Changing a minibinder against an Actinoplanes ABM domain-containing protein

The target was an ABM domain-containing protein from Actinoplanes.

Target sequence: MAVFRILEATARPGAVARLSDLVVRQEQDIVARAPGIVFVQSLRSGDRVMAVSSWASVEDMQRYLDRPETGDFYRALPELLMGVPSVRTYEVISP

Starting minibinder sequence: DEEDEEELEELFDELIDTIKDIYAKNRDFNDEDSPDQIKARKIAKKIVEIMGEDFEEEFENPLYAKKYPRVLLYFLKKAAKQ

A model of the two together, with the target as the first chain:
């Protein structure tokens, strides 16, 4: 079943460039090359950064999430953020 | 006193590490009963007990805000409600 995963996070004052770089590098080096990836986009509005990814299956998404490199990405977030990030996963319901 | 200050600093360091483990292990942020979440809650509660319920005012101090990640406040507030 195809899914979208949306991570949204708000940077600490002065950290938006670092947060943006971290998110874009994770996208370019890891997510865009992951088996099952369908769509990726990193977005910003002010201090808010959004990472959007679409996966051919939940299983493919979960394999990406279980990678040690993905763990390193998430471990780096607390120092850059105002609060806990928002993560939502959506089932694709349109062709 | 001086021993409380040393204990408090150790508790903050431990809480920060625990939060990093939470982020690294539950990337959906959807399991508030994980061992790391329980550990974080216990540490946060000890910090609130030492600092008192006015702990939020300490995070307005620029030296404190520079030293400690803002996400710590989320966990301290959550522990203070209990």
């Amino acid at each position: 079943m195809a899914v979208f995963r949306i991570l949204e996070a708000t940077a600490r004052p002065g950290a938006v460039a670092r947060l943006s770089d971290l998110v874009v590098r994770q996208e370019q080096d890891i997510v865009a090359r992951a088996p099952g990836i369908v769509f990726v986009q990193s977005l910003r509005s002010g201090d808010r950064v959004m990472a959007v990814s679409s996966w051919a299956s939940v299983e493919d998404m979960q394999r990406y999430l279980d990678r040690p490199e993905t763990g390193d990405f998430y471990r780096a977030l607390p120092e850059l953020l105002m609060g806990v990030p928002s993560v939502r996963t959506y089932e694709v319901i349109s062709p | 006193d001086e021993e409380d200050e040393e204990e408090l600093e150790e508790l903050f360091d431990e809480l920060i590490d625990t939060i990093k483990d939470i982020y690294a292990k539950n990337r959906d942020f959807n399991d508030e009963d994980s061992p790391d979440q329980i550990k974080a809650r216990k540490i946060a509660k000890k910090i609130v007990e030492i600092m008192g319920e006015d702990f939020e005012e300490e995070f307005e101090n620029p030296l404190y805000a520079k030293k400690y990640p803002r996400v710590l406040l989320y966990f301290l507030k959550k522990a203070a409600k209990q």

Every structure and binding outcome here came from computation, and none was measured in an experiment.

In the modelled complex, the D21H mutant bound far less favorably than the starting design, which remained the incumbent, or best design so far. D21, in the binder's first helix, had formed a salt bridge with target R75. Histidine is bulkier and mostly uncharged, so the lost charge pairing was a plausible cause. The mutant could not be placed reliably on the target, leaving the histidine's own contacts unknown.

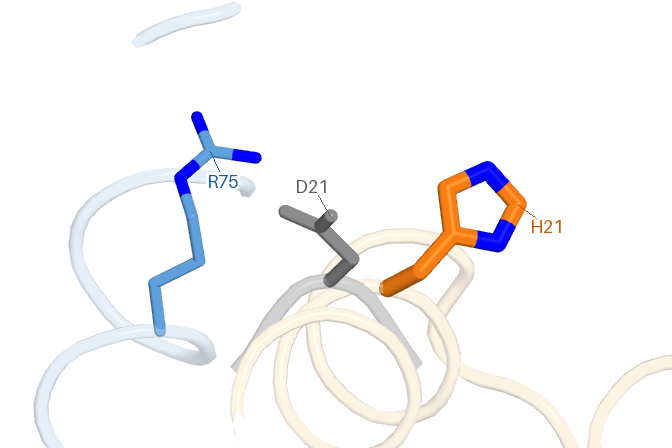
D21H beside target R75, with the old side chain in gray, the new one in orange and target residues in blue. These views use one predicted model apiece and draw its polar contacts as dashes; the text follows the consensus of the predictions, so the two can differ.

With D28L+R70E, the binder's predicted hold on the target loosened greatly. D28, in the loop after the first helix, had made a salt bridge with target R5, while R70, in the fifth helix, had rested against target M82. The pair removed one charge and reversed another. No dependable arrangement of the complex emerged, and the damage could not be divided between the changes.

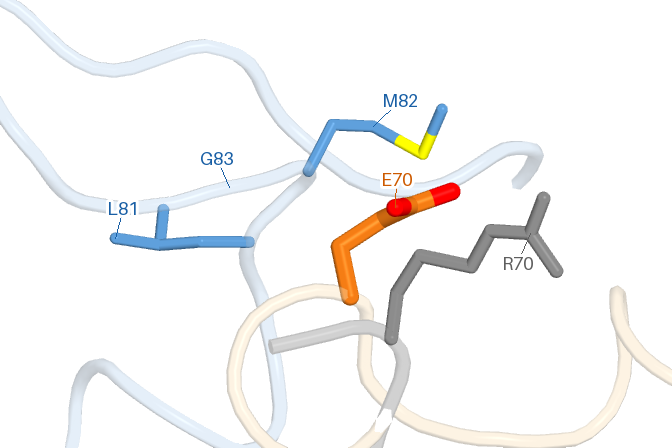
R70E with target L81, M82 and G83.

Y23L was predicted to weaken binding. From the first helix, the binder's Y23 had lain against target Y74, L77, P78 and P85, a largely nonpolar patch. Leucine is hydrophobic too, but its shorter, branched side chain lacks the flat face that a ring offers to prolines and other aromatics. That may explain the loss, although the mutant's position on the target was uncertain.

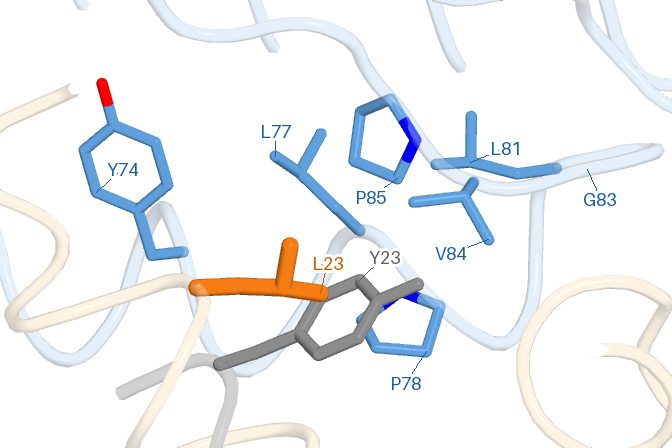
Y23L among target Y74, L77, P78, V84 and P85.

In this binder, D28W sharply reduced predicted binding. The aspartate that had paired with target R5 gave way to a large, neutral ring system, and the modelling no longer settled on a trustworthy complex. Because this change came alone, it showed that the loop position was sensitive in its own right, whether to the missing charge, the added bulk or both.

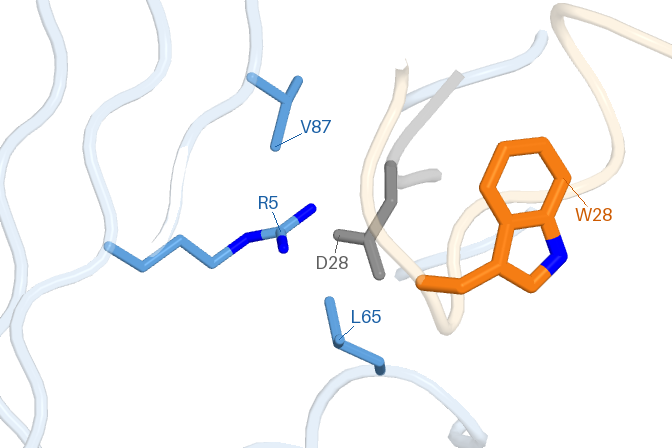
D28W near target R5, L65 and V87.

For K20Q+R27E, the computed binding outlook was strongly negative. K20, in the first helix, had lain along target R75 and E79 and formed a salt bridge with the latter. R27, in the following loop, had hydrogen-bonded through its backbone to target R5, bonded to the backbone of target L65, and leaned on target L65, T70 and Y74. Glutamine cannot make a salt bridge, and a glutamate side chain cannot normally donate a hydrogen bond to a backbone carbonyl. Either could have mattered, and no reliable complex was available to tell them apart.

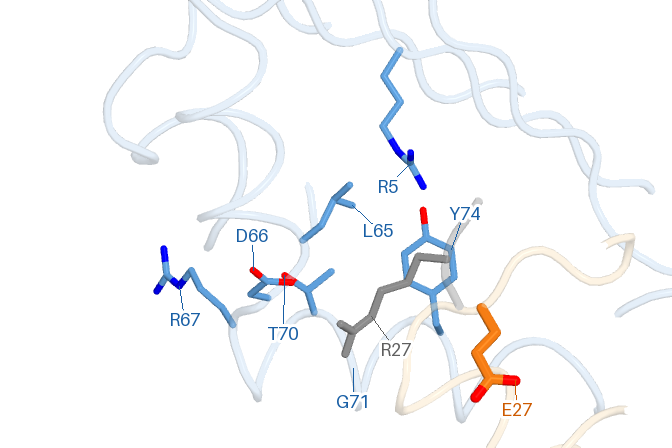
R27E, laid onto the earlier design's pose, with target R5, L65, T70 and Y74.

Once modelled with the target, the D21W+P69W mutant bound much less favorably than the incumbent. It gave up the binder aspartate that paired with target R75, along with the proline just before the fifth helix that touched target E79. Tryptophan preserves neither a negative charge nor proline's constraint on the backbone. Where the new rings would sit was unclear, and neither could be blamed individually.

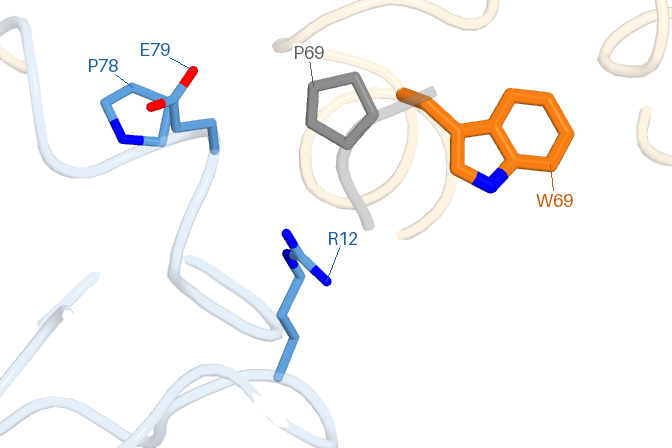
P69W near target R12, P78 and E79.

With V71W, the predicted grip on the target slackened greatly. The binder's V71, in the fifth helix, had nestled against target P78 and G83. Glycine has no side chain, so a partner can come very close to its backbone, and a compact valine suits such a spot. Tryptophan was probably too large, though the complex was too uncertain to show a clash.

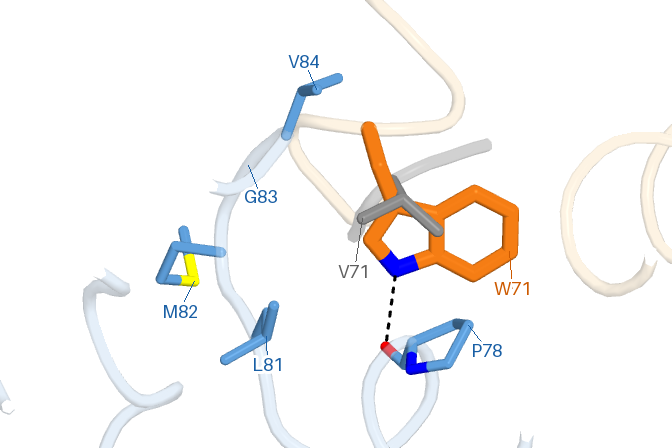
V71W beside target P78, M82, G83 and V84.

The calculations predicted that K20Y would weaken binding. Lysine had offered both a hydrocarbon stem to lie against target R75 and E79 and a charged tip to pair with E79. Tyrosine could supply surface but no positive charge. Although its placement was unresolved, the result suggested that size alone could not replace the flexible, basic side chain.

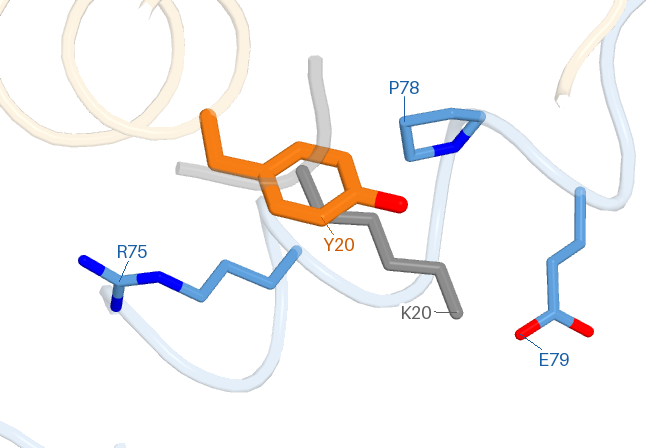
K20Y with target R75, P78 and E79.

D21N lowered the binder's expected affinity. Asparagine nearly matches aspartate in size and shape but is neutral, which made this a cleaner test of the salt bridge to target R75. The loss was smaller than with histidine, yet the binder again lacked a convincing placement. Together, the results suggested that the negative charge itself mattered at position 21.

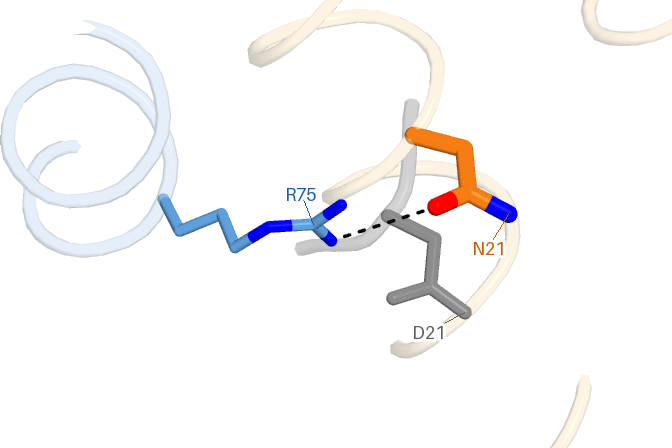
D21N beside target R75.

The predicted outlook for P69V was strongly unfavorable. The binder's proline had contacted target E79, and valine offered a nonpolar side chain of similar size, so the old contact alone did not explain such a drop. Proline also restricts the backbone and may have set up the start of the fifth helix. This remained an inference, since the mutant had no well-defined position on the target.

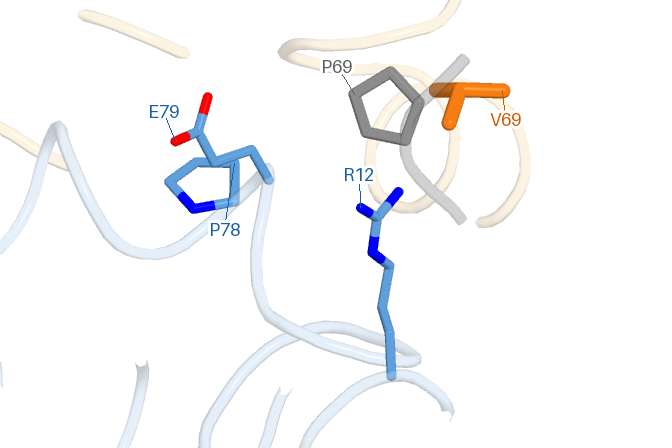
P69V near target R12, P78 and E79.

In the computed complex, the K66W mutant bound far less favorably than the incumbent. K66, in the binder's fourth helix, had made no lasting contact with the target, although the backbone of its neighbor A65 hydrogen-bonded to target R12. The mutant could not be docked with any certainty, and the contacts did not explain why. Up to this point, the starting design had remained the incumbent.

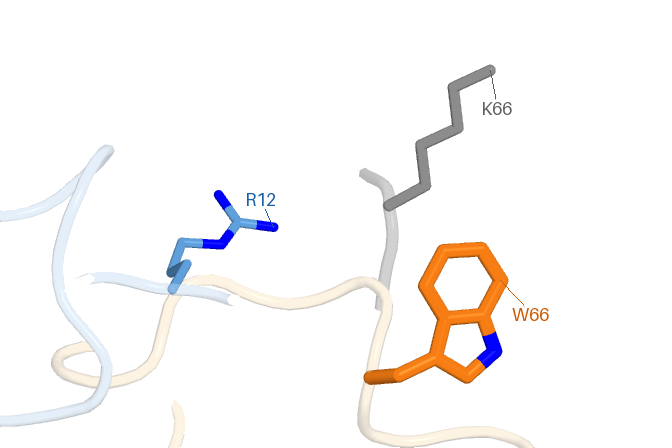
K66W, laid onto the earlier design's pose, near target R12.

With D17E+Y74V, the modelled hold on the target tightened, and this mutant became the incumbent. In the first helix, D17 had had no persistent partner, whereas the longer glutamate reached target R75 and formed a salt bridge. In the fifth helix, the binder's Y74 had rested on target V84, while the smaller valine only grazed target M82, G83 and V84. Binder A24 also lost its contact with target R75. The added charge pair or the removal of a bulky ring could have helped, but this mutant could not distinguish them.

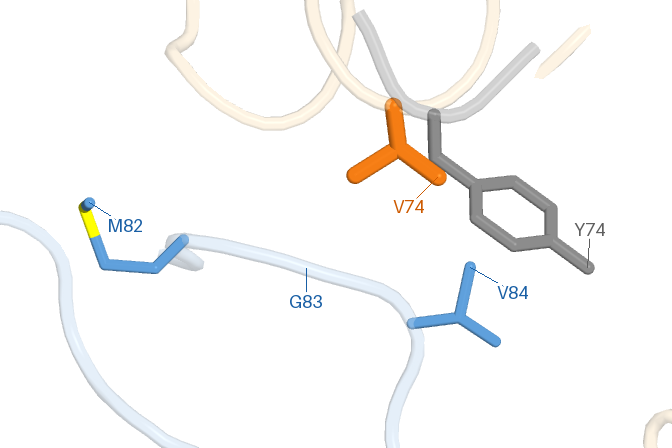
Y74V near target M82, G83 and V84.

Y23F was predicted to strengthen binding and was carried forward with D17E+Y74V. Phenylalanine kept the ring's contacts with target Y74, L77, P78 and P85 and also reached target V84, while binder A24 returned to target R75. The only chemical difference was the removal of a hydroxyl. Burying a hydroxyl without a hydrogen-bond partner is costly, so a plain aromatic ring probably suited this nonpolar patch better.

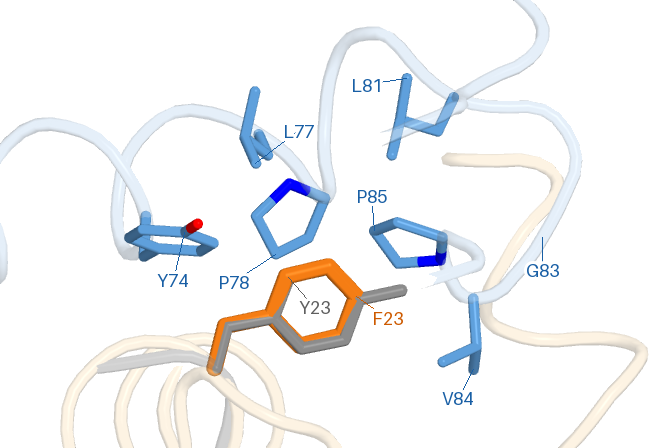
Y23F among target Y74, L77, P78, V84 and P85.

In the new incumbent, F23M greatly reduced predicted binding. Methionine still touched target Y74, P78 and P85 but no longer reached L77 or V84. Elsewhere, binder V71 picked up target V84, but binder D28 lost its salt bridge to target R5, and binder R27 lost a hydrogen bond that it had been making in the incumbent to the backbone of target R67. Taken with the leucine result, this suggested that hydrophobicity was not enough at position 23. A rigid ring may both fill the patch and help position the neighboring loop.

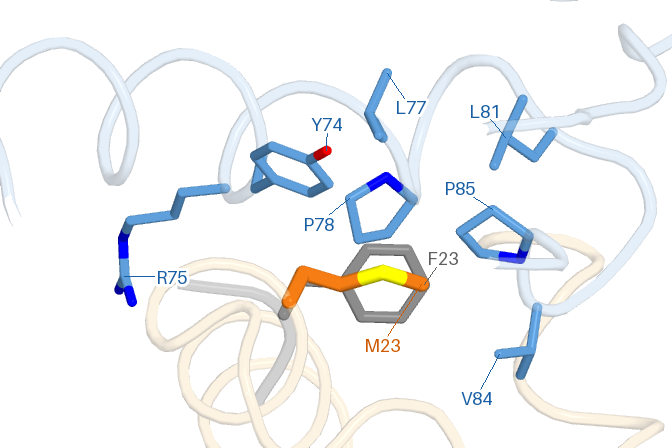
F23M among target Y74, L77, P78, V84 and P85.

For E17F, the computed outlook was roughly neutral, and the incumbent kept its glutamate. The salt bridge with target R75 disappeared, and phenylalanine found no consistent contact in its place. That bridge therefore seemed dispensable, perhaps because binder D21 already paired with the same arginine. It also cast doubt on crediting the earlier gain to D17E, although Y74V had not been tested alone.

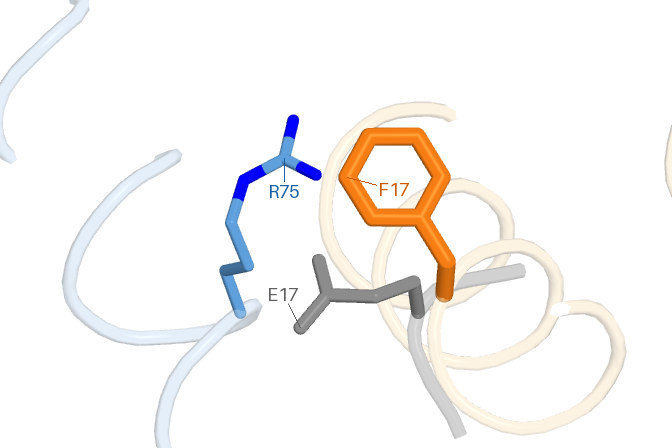
E17F near target R75.

Modelled against the target, the R27K mutant bound more favorably than the incumbent and replaced it. Lysine preserved the binder's backbone hydrogen bond to target R5, the bond to the backbone of target L65, and the contacts with target L65, T70 and Y74. It gave up the bond to the backbone of target R67, so the contacts did not account for the gain. Possibly its smaller tip fitted more easily while still providing a positive charge and a hydrogen-bond donor.

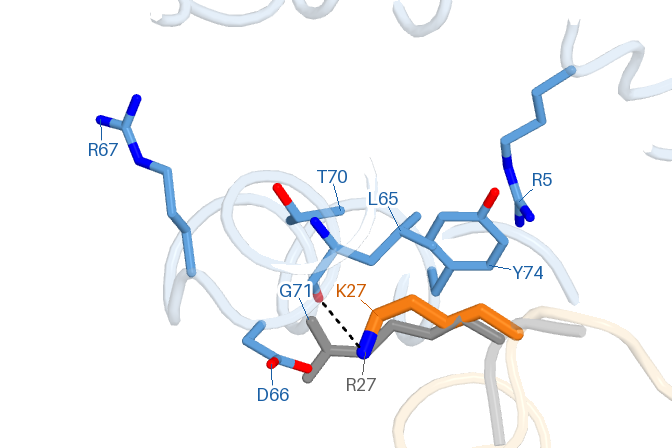
R27K with target R5, L65, R67, T70 and Y74.

With R70Q, the predicted hold on the target was essentially unchanged, and the incumbent retained arginine. Glutamine still lay against target M82 and additionally touched target R12, without a clear benefit. A positive charge thus appeared unnecessary at this binder position, perhaps because either side chain could rest its stem on the methionine. Whether a negative charge was tolerated stayed open, since R70E had come only with D28L.

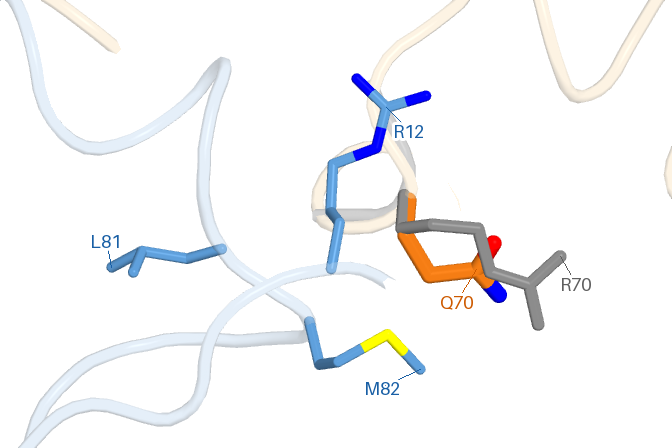
R70Q with target R12, L81 and M82.

F29Y was predicted to weaken binding and was not kept. From the loop after the binder's first helix, tyrosine touched the same target residues as phenylalanine had, namely Y74, V84, P85 and V87. Binder F23 even regained a contact with target V84 that had lapsed in the incumbent. The contacts gave no direct explanation, but the result echoed position 23, where a hydroxyl also seemed unwelcome against this largely nonpolar surface.

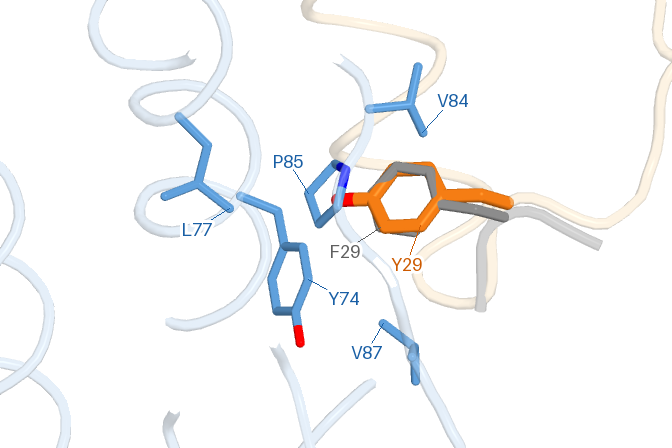
F29Y among target Y74, V84, P85 and V87.

The best design overall was therefore D17E+Y23F+R27K+Y74V. It was predicted to bind far better than the starting design, with a confidently modelled interface.

Final minibinder sequence: DEEDEEELEELFDELIETIKDIFAKNKDFNDEDSPDQIKARKIAKKIVEIMGEDFEEEFENPLYAKKYPRVLLVFLKKAAKQ

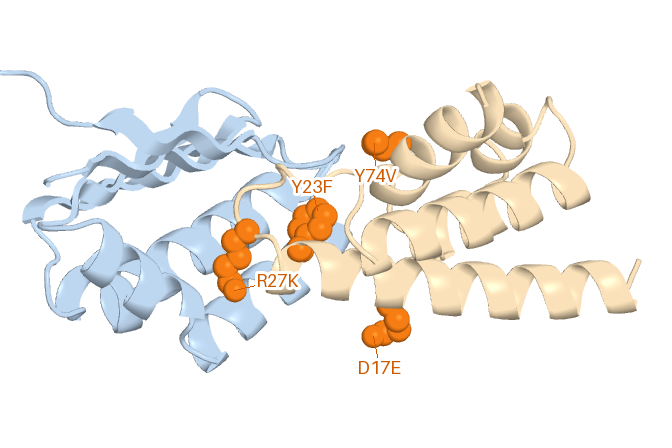
The whole final complex, with the target in pale blue, the binder in pale orange and the side chains that differ from the start as orange spheres.

For this target, the predictions favored aromatic rings without hydroxyls on the nonpolar surface formed by target Y74, L77, P78, V84, P85 and V87. Phenylalanine was preferred to tyrosine at binder positions 23 and 29, and leucine and methionine were poor substitutes at 23. Nearby, they favored keeping the compact binder V71 against target P78 and G83, and the binder's proline at 69.

Around that patch, the predictions favored complementary charges, with binder K20 facing target E79, D21 facing target R75 and D28 facing target R5. At binder position 27, lysine was preferred to arginine beside the backbone of target L65. Positions 17 and 70 were more forgiving of the single changes tried, and valine at binder position 74 was supported only as part of a pair. The changes to avoid, by these predictions, were neutral replacements at 20, 21 and 28, loss of the proline at 69, and tryptophan at 71 or even at 66, which had no stable contact with the target.